We begin with an 85-residue minibinder that lays one of its strands alongside a strand of its target, dUTP diphosphatase from Corynebacterium. The structures and binding effects we discuss are all computed predictions, with no experimental measurements behind them.

Here is the target: MAEPSQVPQRKHPTDAGADLIASENVTILPAEWQLVGTGVVAAIPVGFAGFVHSRSGLAALHGVSVLNAPGVIDSDYRGEIKVNLHNAGMFPVEIKKGHRIAQLIIQRVERPTLVPAKTLNTTARGDGGHGSTGR

And here is the starting design: QALEFEAGDVKLQFVDDNGNFVDGPRYAVILWVRVNEEESERERYERVLRALREILKDPKLPPEAKENVREYIREVEALLAALDQ

A model of the two together, with the target as the first chain:
Amino acid sequence: MAEPSQVPQRKHPTDAGADLIASENVTILPAEWQLVGTGVVAAIPVGFAGFVHSRSGLAALHGVSVLNAPGVIDSDYRGEIKVNLHNAGMFPVEIKKGHRIAQLIIQRVERPTLVPAKTLNTTARGDGGHGSTGR
Amino acid sequence: QALEFEAGDVKLQFVDDNGNFVDGPRYAVILWVRVNEEESERERYERVLRALREILKDPKLPPEAKENVREYIREVEALLAALDQ
Repeated sequence: MAEPSQVPQRKHPTDAGADLIASENVTILPAEWQLVGTGVVAAIPVGFAGFVHSRSGLAALHGVSVLNAPGVIDSDYRGEIKVNLHNAGMFPVEIKKGHRIAQLIIQRVERPTLVPAKTLNTTARGDGGHGSTGR
Repeated sequence: QALEFEAGDVKLQFVDDNGNFVDGPRYAVILWVRVNEEESERERYERVLRALREILKDPKLPPEAKENVREYIREVEALLAALDQ
């Protein structure tokens, strides 16, 4: 039976990620993928992002990975975290409610201002000698 | 030990730049919300708002984290107001 507060937690203090738990039963056929819900919303502060990574156990034992790894959870995302699992194995894989299906790593991210440029300077490797290629 | 604050299937945690759960508000404040399929969006926002207000009153909440909690409160209040349109 699922506990009322199934929010992601690290199993061990030294683990890089917190487990994401399936909130539904899903069967993933070979070569297919399924979007699996976790029943959790995370509000991540500005300056940080969440990254959804494959669990090593699922990948090594069953050939199941996060299709768009790492999945990025932006700081303004307020929807349920869902995990896109791909079965690269040769057999159907059963995902059961309550099972760990991915890991979530929260990391600080830099958000530099993106400035459109009309030309780019050549590098110090001597690509042009006069600052631009004229393209 | 990492500090956690929990009320009504809402949890607040702190992480450092490397994503380690820590015991201080010098880092990011993450709000976790358990989604209940049996509740409406309005019911969920009201539950989250009540939980955040309880967390804000917790004397163990570091003063440095209070503005983060108030920002989350304002966000949920805006979401509720949008439902009344």

Binder L31, V33 and V35 form backbone hydrogen bonds with target A43, V41 and G39. Between them, binder W32 rests against target V7, P8, V40, A42 and L104. Binder A28 and I30 cover the nonpolar patch formed by target P45, F48 and I106. A binder loop carrying D17, G19 and F21 reaches target R108, I106 and R10, while a helix brings Y72 to target A43 and E75 to target R78. This design is our current lead until a mutant outranks it.

With L31M applied, predicted binding is greatly reduced. The binder's leucine both hydrogen-bonds through its backbone to target A43 and packs against it. With methionine, no reliable pose emerges. Methionine is also hydrophobic, but it is unbranched and more flexible, so leucine's shape may matter here.

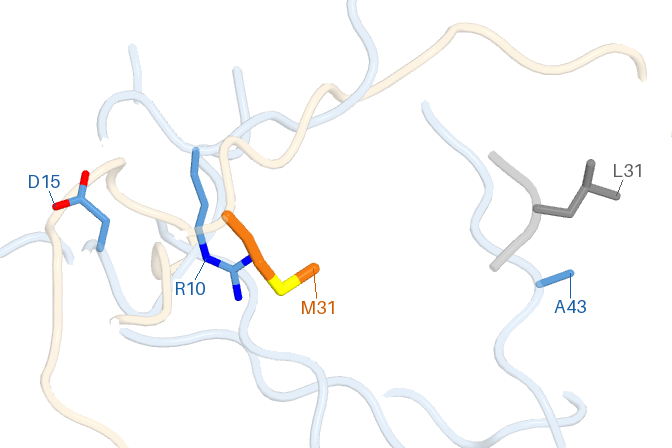
L31M overlaid on the earlier pose near target R10, D15 and A43, with the old side chain gray, the new one orange and target residues blue. The close-ups each come from a single predicted structure, whose polar contacts are dashed; the text counts only contacts that most of the models share.

N18Y/V35A is probably a neutral change in the prediction. The binder's new tyrosine only grazes target I106, Q107 and R108, while the alanine gives up valine's hydrogen bond to target G39 and its packing along G39 to V41. The contacts do not explain why these losses cost so little.

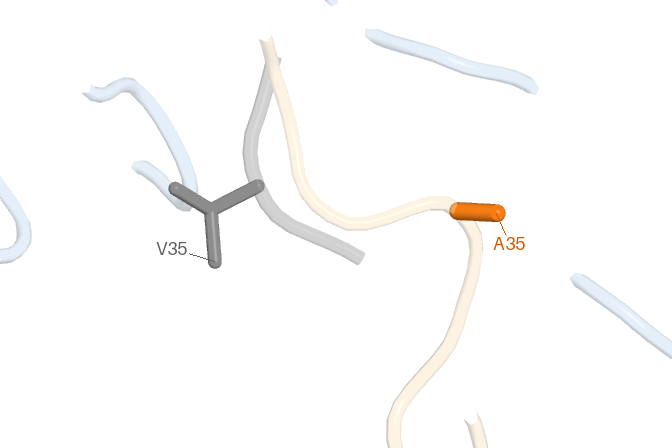
V35A, with the old binder overlaid on the new pose and no target residue near enough to draw.

If L31Q/W32T is made, the binder is expected to bind far worse. No dependable pose remains. Both substitutions put polar side chains in the pairing strand, removing leucine's packing on target A43 and tryptophan's broad nonpolar surface. This mutant cannot tell us how to divide the blame.

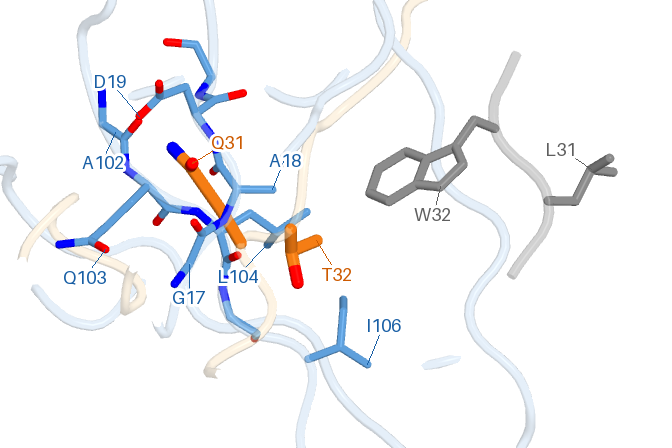
W32T and L31Q overlaid on the earlier pose, near target residues including A18, L104 and I106.

For V35A by itself, the computed verdict is steady binding. The contacts with target G39 to V41 disappear again, but the binder shifts, bringing its Y27 onto target P45 and F48 and its V29 onto P45. That new packing may compensate. We keep the valine.

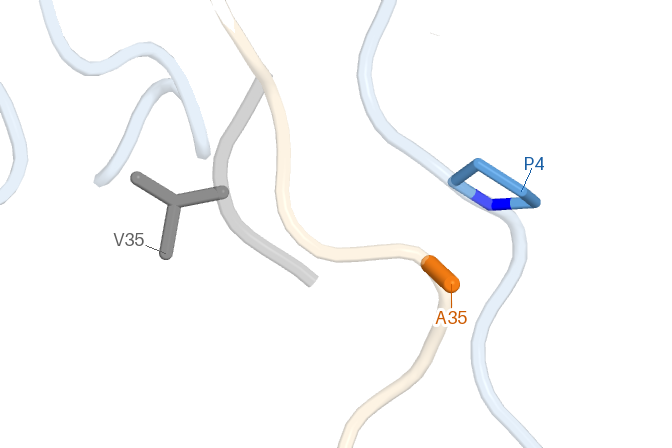
V35A near target P4, with the old binder overlaid on the new pose.

Against the current lead, D17E is predicted to make a better binder. The aspartate has a salt bridge, packing and a backbone hydrogen bond with target R108, yet the longer glutamate merely brushes R108 and F48. Elsewhere, binder F21 gains target I106 and binder Y27 gains target F48, although binder G19 loses its bond to target R10. The benefit may come from this extra aromatic packing. We carry D17E forward.

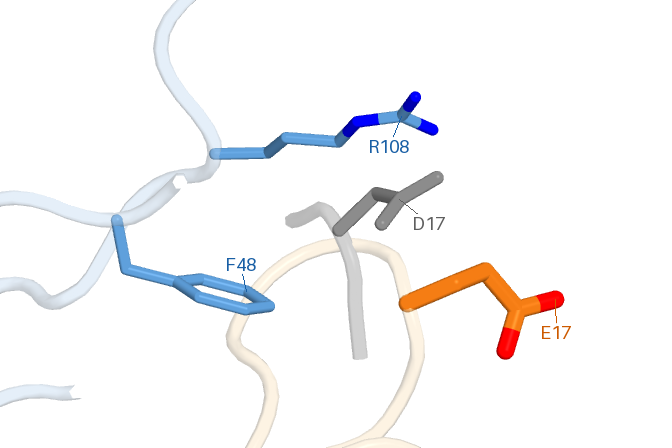
D17E beside target F48 and R108.

The Y72M mutant may well bind less tightly than the current lead, by prediction. The binder's tyrosine packs on target A43 and hydrogen-bonds to its backbone. Methionine has no hydroxyl to offer and makes no lasting contact. New packing between binder I30 and target P45 apparently fails to cover the loss.

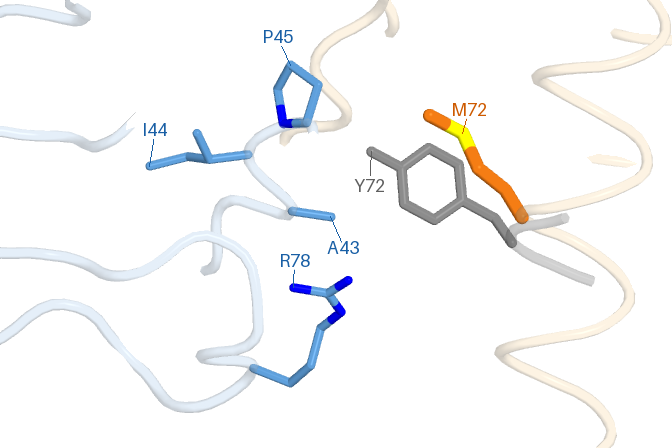
Y72M near target A43, I44, P45 and R78.

With L31Q applied alone, modelled binding drops sharply. As with methionine, no trustworthy pose is found, so this substitution is damaging even with binder W32 intact. Glutamine could still supply the backbone bond to target A43, which suggests that leucine's branched, nonpolar side chain is what goes missing.

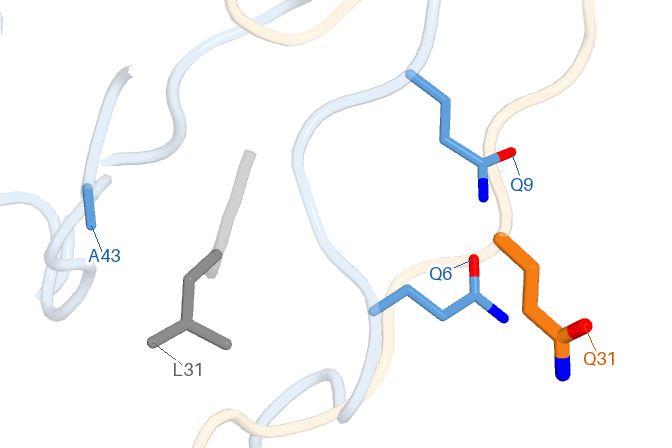
L31Q overlaid on the earlier pose near target Q6, Q9 and A43.

E6P/D9A/N20T comes out as probably a much worse binder in the prediction, with no convincing pose. Binder E6 and D9 have no stable target contact to lose, and N20 only skims target R10, so the contacts offer little explanation. Proline lacks a backbone NH and might disrupt the binder's first strand, but it is not tested alone.

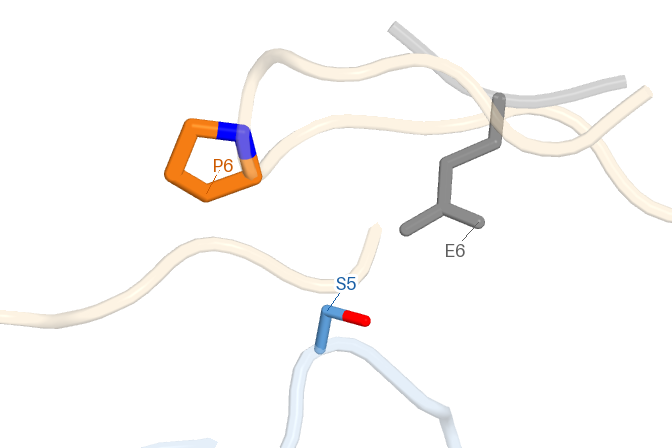
E6P overlaid on the earlier pose near target S5.

If we make W32I, we expect weaker binding. The binder's tryptophan spans target V7, P8, V40, A42 and L104, whereas isoleucine just reaches V40 and V41. The pose moves, and binder F21 leaves target R10 as binder V15 picks up target I106. Being hydrophobic seems insufficient here without the breadth of the ring.

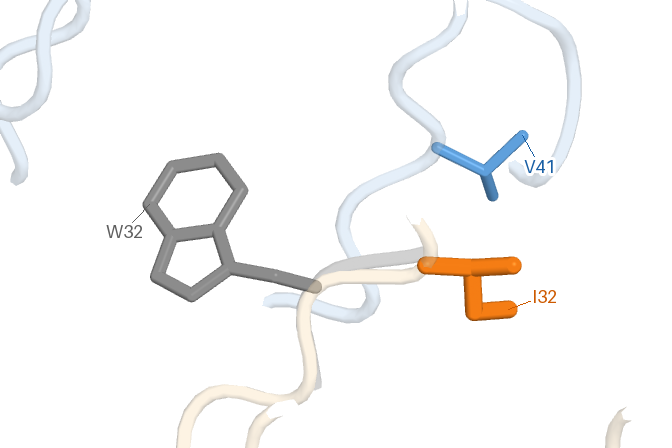
W32I near target V41, with the old binder overlaid on the new pose.

For E17W/E75D, the predicted verdict is little change. The binder's new tryptophan packs on target R108, which the glutamate only brushes, and the aspartate preserves the salt bridge to target R78. An added contact need not bring a net gain, and the current lead stands.

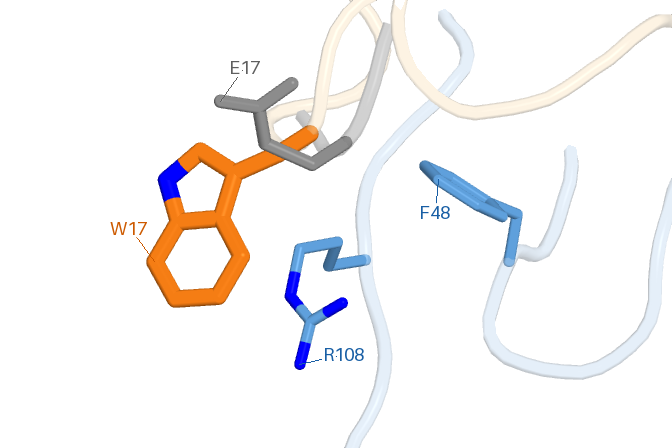
E17W beside target F48 and R108.

Compared with the current lead, K11S/R34N/V35I is predicted to bind better. Binder position 11 gives up its packing on target V7, and position 34 stays in glancing contact around target Q6 and G39. At 35, isoleucine keeps the backbone bond to G39 and extends its packing to target V41 and E80. That fuller fit is a plausible contributor, though the substitutions are not separated. All three go forward.

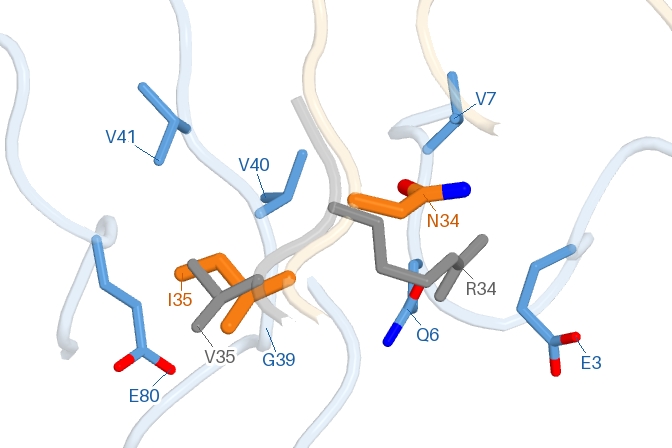
V35I and R34N among target Q6, V7, G39, V40, V41 and E80.

The V15L/N36R mutant may well bind more tightly still, according to the prediction. Binder V15 packs only on target F48, while the longer leucine covers P45, F48 and I106. Neither residue at binder position 36 holds a target contact. Better coverage of the nonpolar patch is the likelier explanation, though unproven, and the pair joins the current lead.

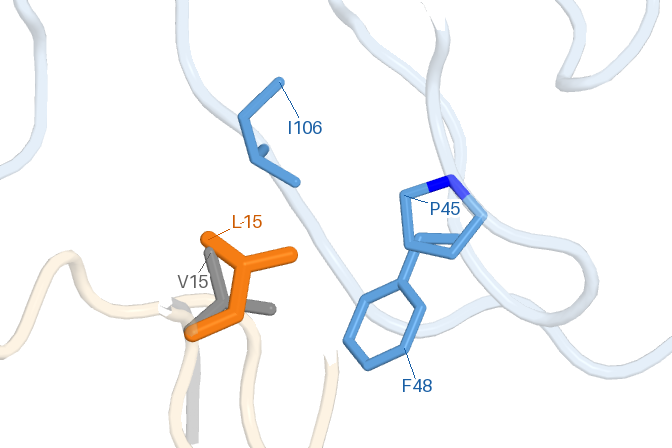
V15L against target P45, F48 and I106.

With E71D applied, predicted binding is maintained. This binder helix position has no persistent target contact in either form, and the charge is conserved. Binder L15 slips off target I106 without evident cost. We keep the glutamate.

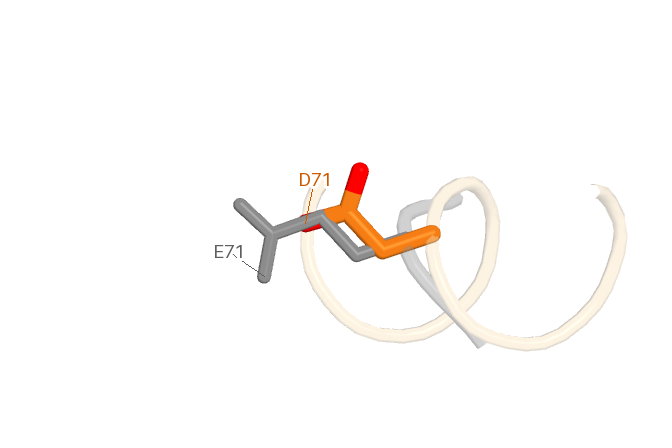
E71D, with no target residue near enough to draw.

Q1R/N18E/F21E is probably a worse binder, as modelled. Binder position 1 keeps its backbone bond to target Q9, and position 18 remains marginal. At 21, packing on target R10, A18 and I106 is exchanged for a salt bridge to R10, and binder L15 also loses target P45 and I106. The new charge pair seemingly cannot repay the lost nonpolar contact.

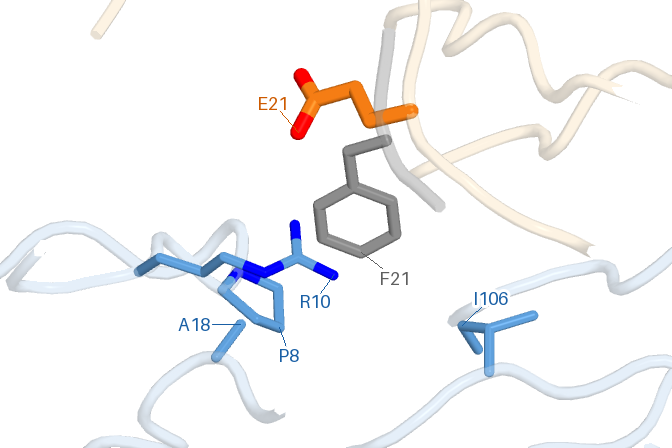
F21E near target P8, R10, A18 and I106.

If Q1L/L3V/N34Y is made, binding is expected to be far weaker, and no credible pose appears. In the current lead, binder Q1 bonds through its backbone to target Q9, L3 grazes target V7, and N34 packs on target Q6. All three substitutions face the target's N-terminal stretch and might disturb the fit there, but we cannot single one out.

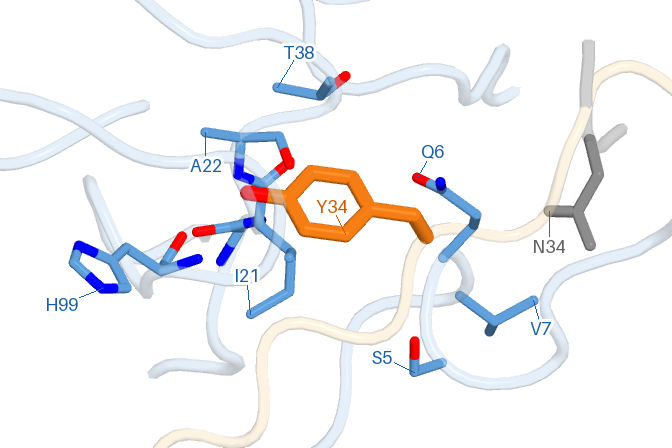
N34Y overlaid on the earlier pose, near target residues including S5, Q6, V7 and T38.

For L15V/Y27V/I30F, the computed verdict is much worsened binding. Binder F30 actually touches more than the isoleucine does, adding target A42, I44, P45 and L104 to I106. But V15 retreats to the fringe of target P45 and F48, and V27 loses tyrosine's packing on F48 and its hydrogen bond to target R108. Uncovering F48 may outweigh the gain, or the phenylalanine may crowd the interface.

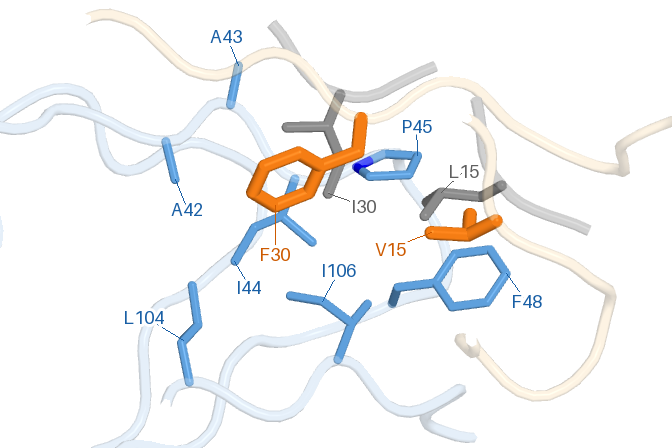
I30F and L15V near target A42, A43, I44, P45, F48, L104 and I106.

Against the current lead, F21Y/L31S is predicted to leave a much poorer binder. Binder Y21 keeps target R10 but loses A18 and I106. Binder S31 retains the backbone bond to target A43 without packing on it. The pose shifts, and binder Y72 loses its own bond to A43. This fits the idea that leucine's side chain helps seat the strand, though the tyrosine may share responsibility.

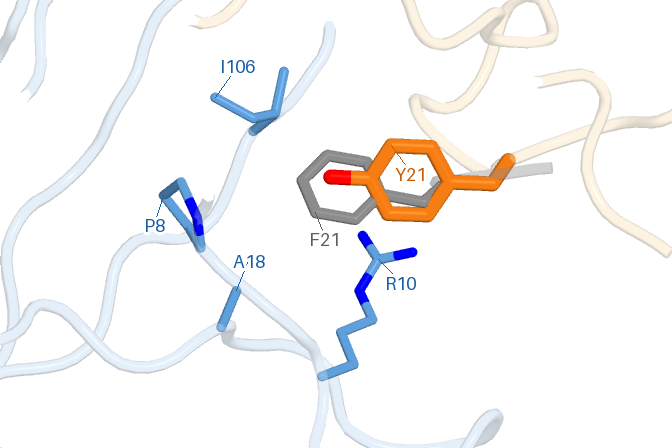
F21Y near target P8, R10, A18 and I106.

Taken alone, E75D may well bind as tightly as the current lead, in the prediction. The shorter acid still forms the salt bridge with target R78, suggesting that either length serves. The glutamate stays.

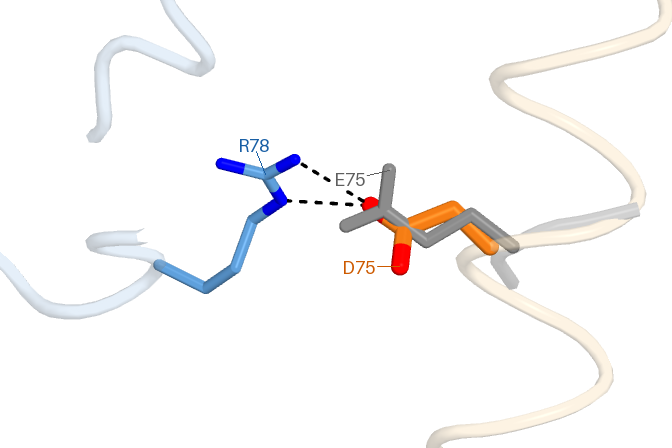
E75D beside target R78.

With G19L applied, modelled binding is reduced. The binder's glycine lies lightly against target R10, F48 and I106. Leucine packs on F48, but binder F21 loses target R10 and I106, and binder Q1 loses its bond to target Q9. The loop may need glycine's small size or backbone freedom to position F21.

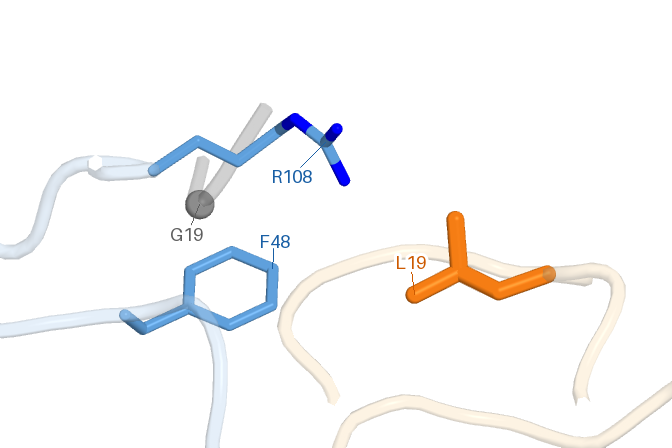
G19L near target F48 and R108, with the old binder overlaid on the new pose.

Our best design therefore carries K11S/V15L/D17E/R34N/V35I/N36R. It is predicted to bind far better than the starting design, with a confidently modelled interface.

Here is its sequence: QALEFEAGDVSLQFLDENGNFVDGPRYAVILWVNIREEESERERYERVLRALREILKDPKLPPEAKENVREYIREVEALLAALDQ

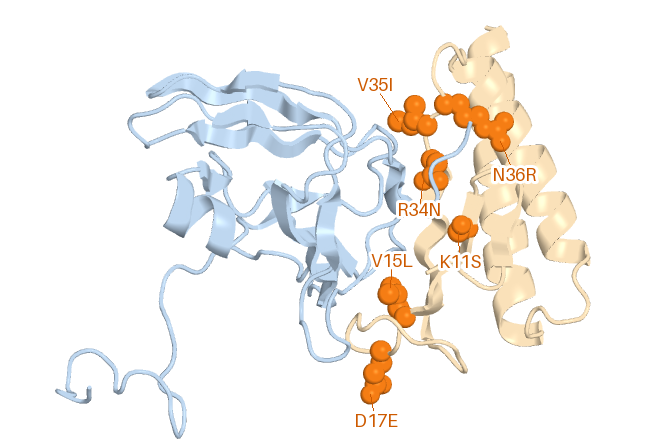
The final complex, with the target pale blue, the binder pale orange and side chains that differ from the start as orange spheres.

So what does this target want? The predictions favor a binder strand paired with target G39, V41 and A43, carrying leucine at 31 and a broad tryptophan at 32. Isoleucine suits 35, although alanine is tolerated there in the starting design. They favor covering target P45, F48 and I106 with binder L15, Y27, A28 and I30, with F21 bridging target I106, A18 and R10. From the binder's helix, they favor tyrosine at 72 to bond with the backbone of target A43, and accept either acid at 75 opposite target R78.

The predictions argue against replacing binder L31, shrinking W32, removing the ring and hydroxyl of Y72, or putting bulk at G19. Combinations that strip packing from binder positions 15, 21 or 27 also fare poorly. Above all, they favor well-fitted nonpolar packing around the paired strand, and give little reason to sacrifice it for a salt bridge.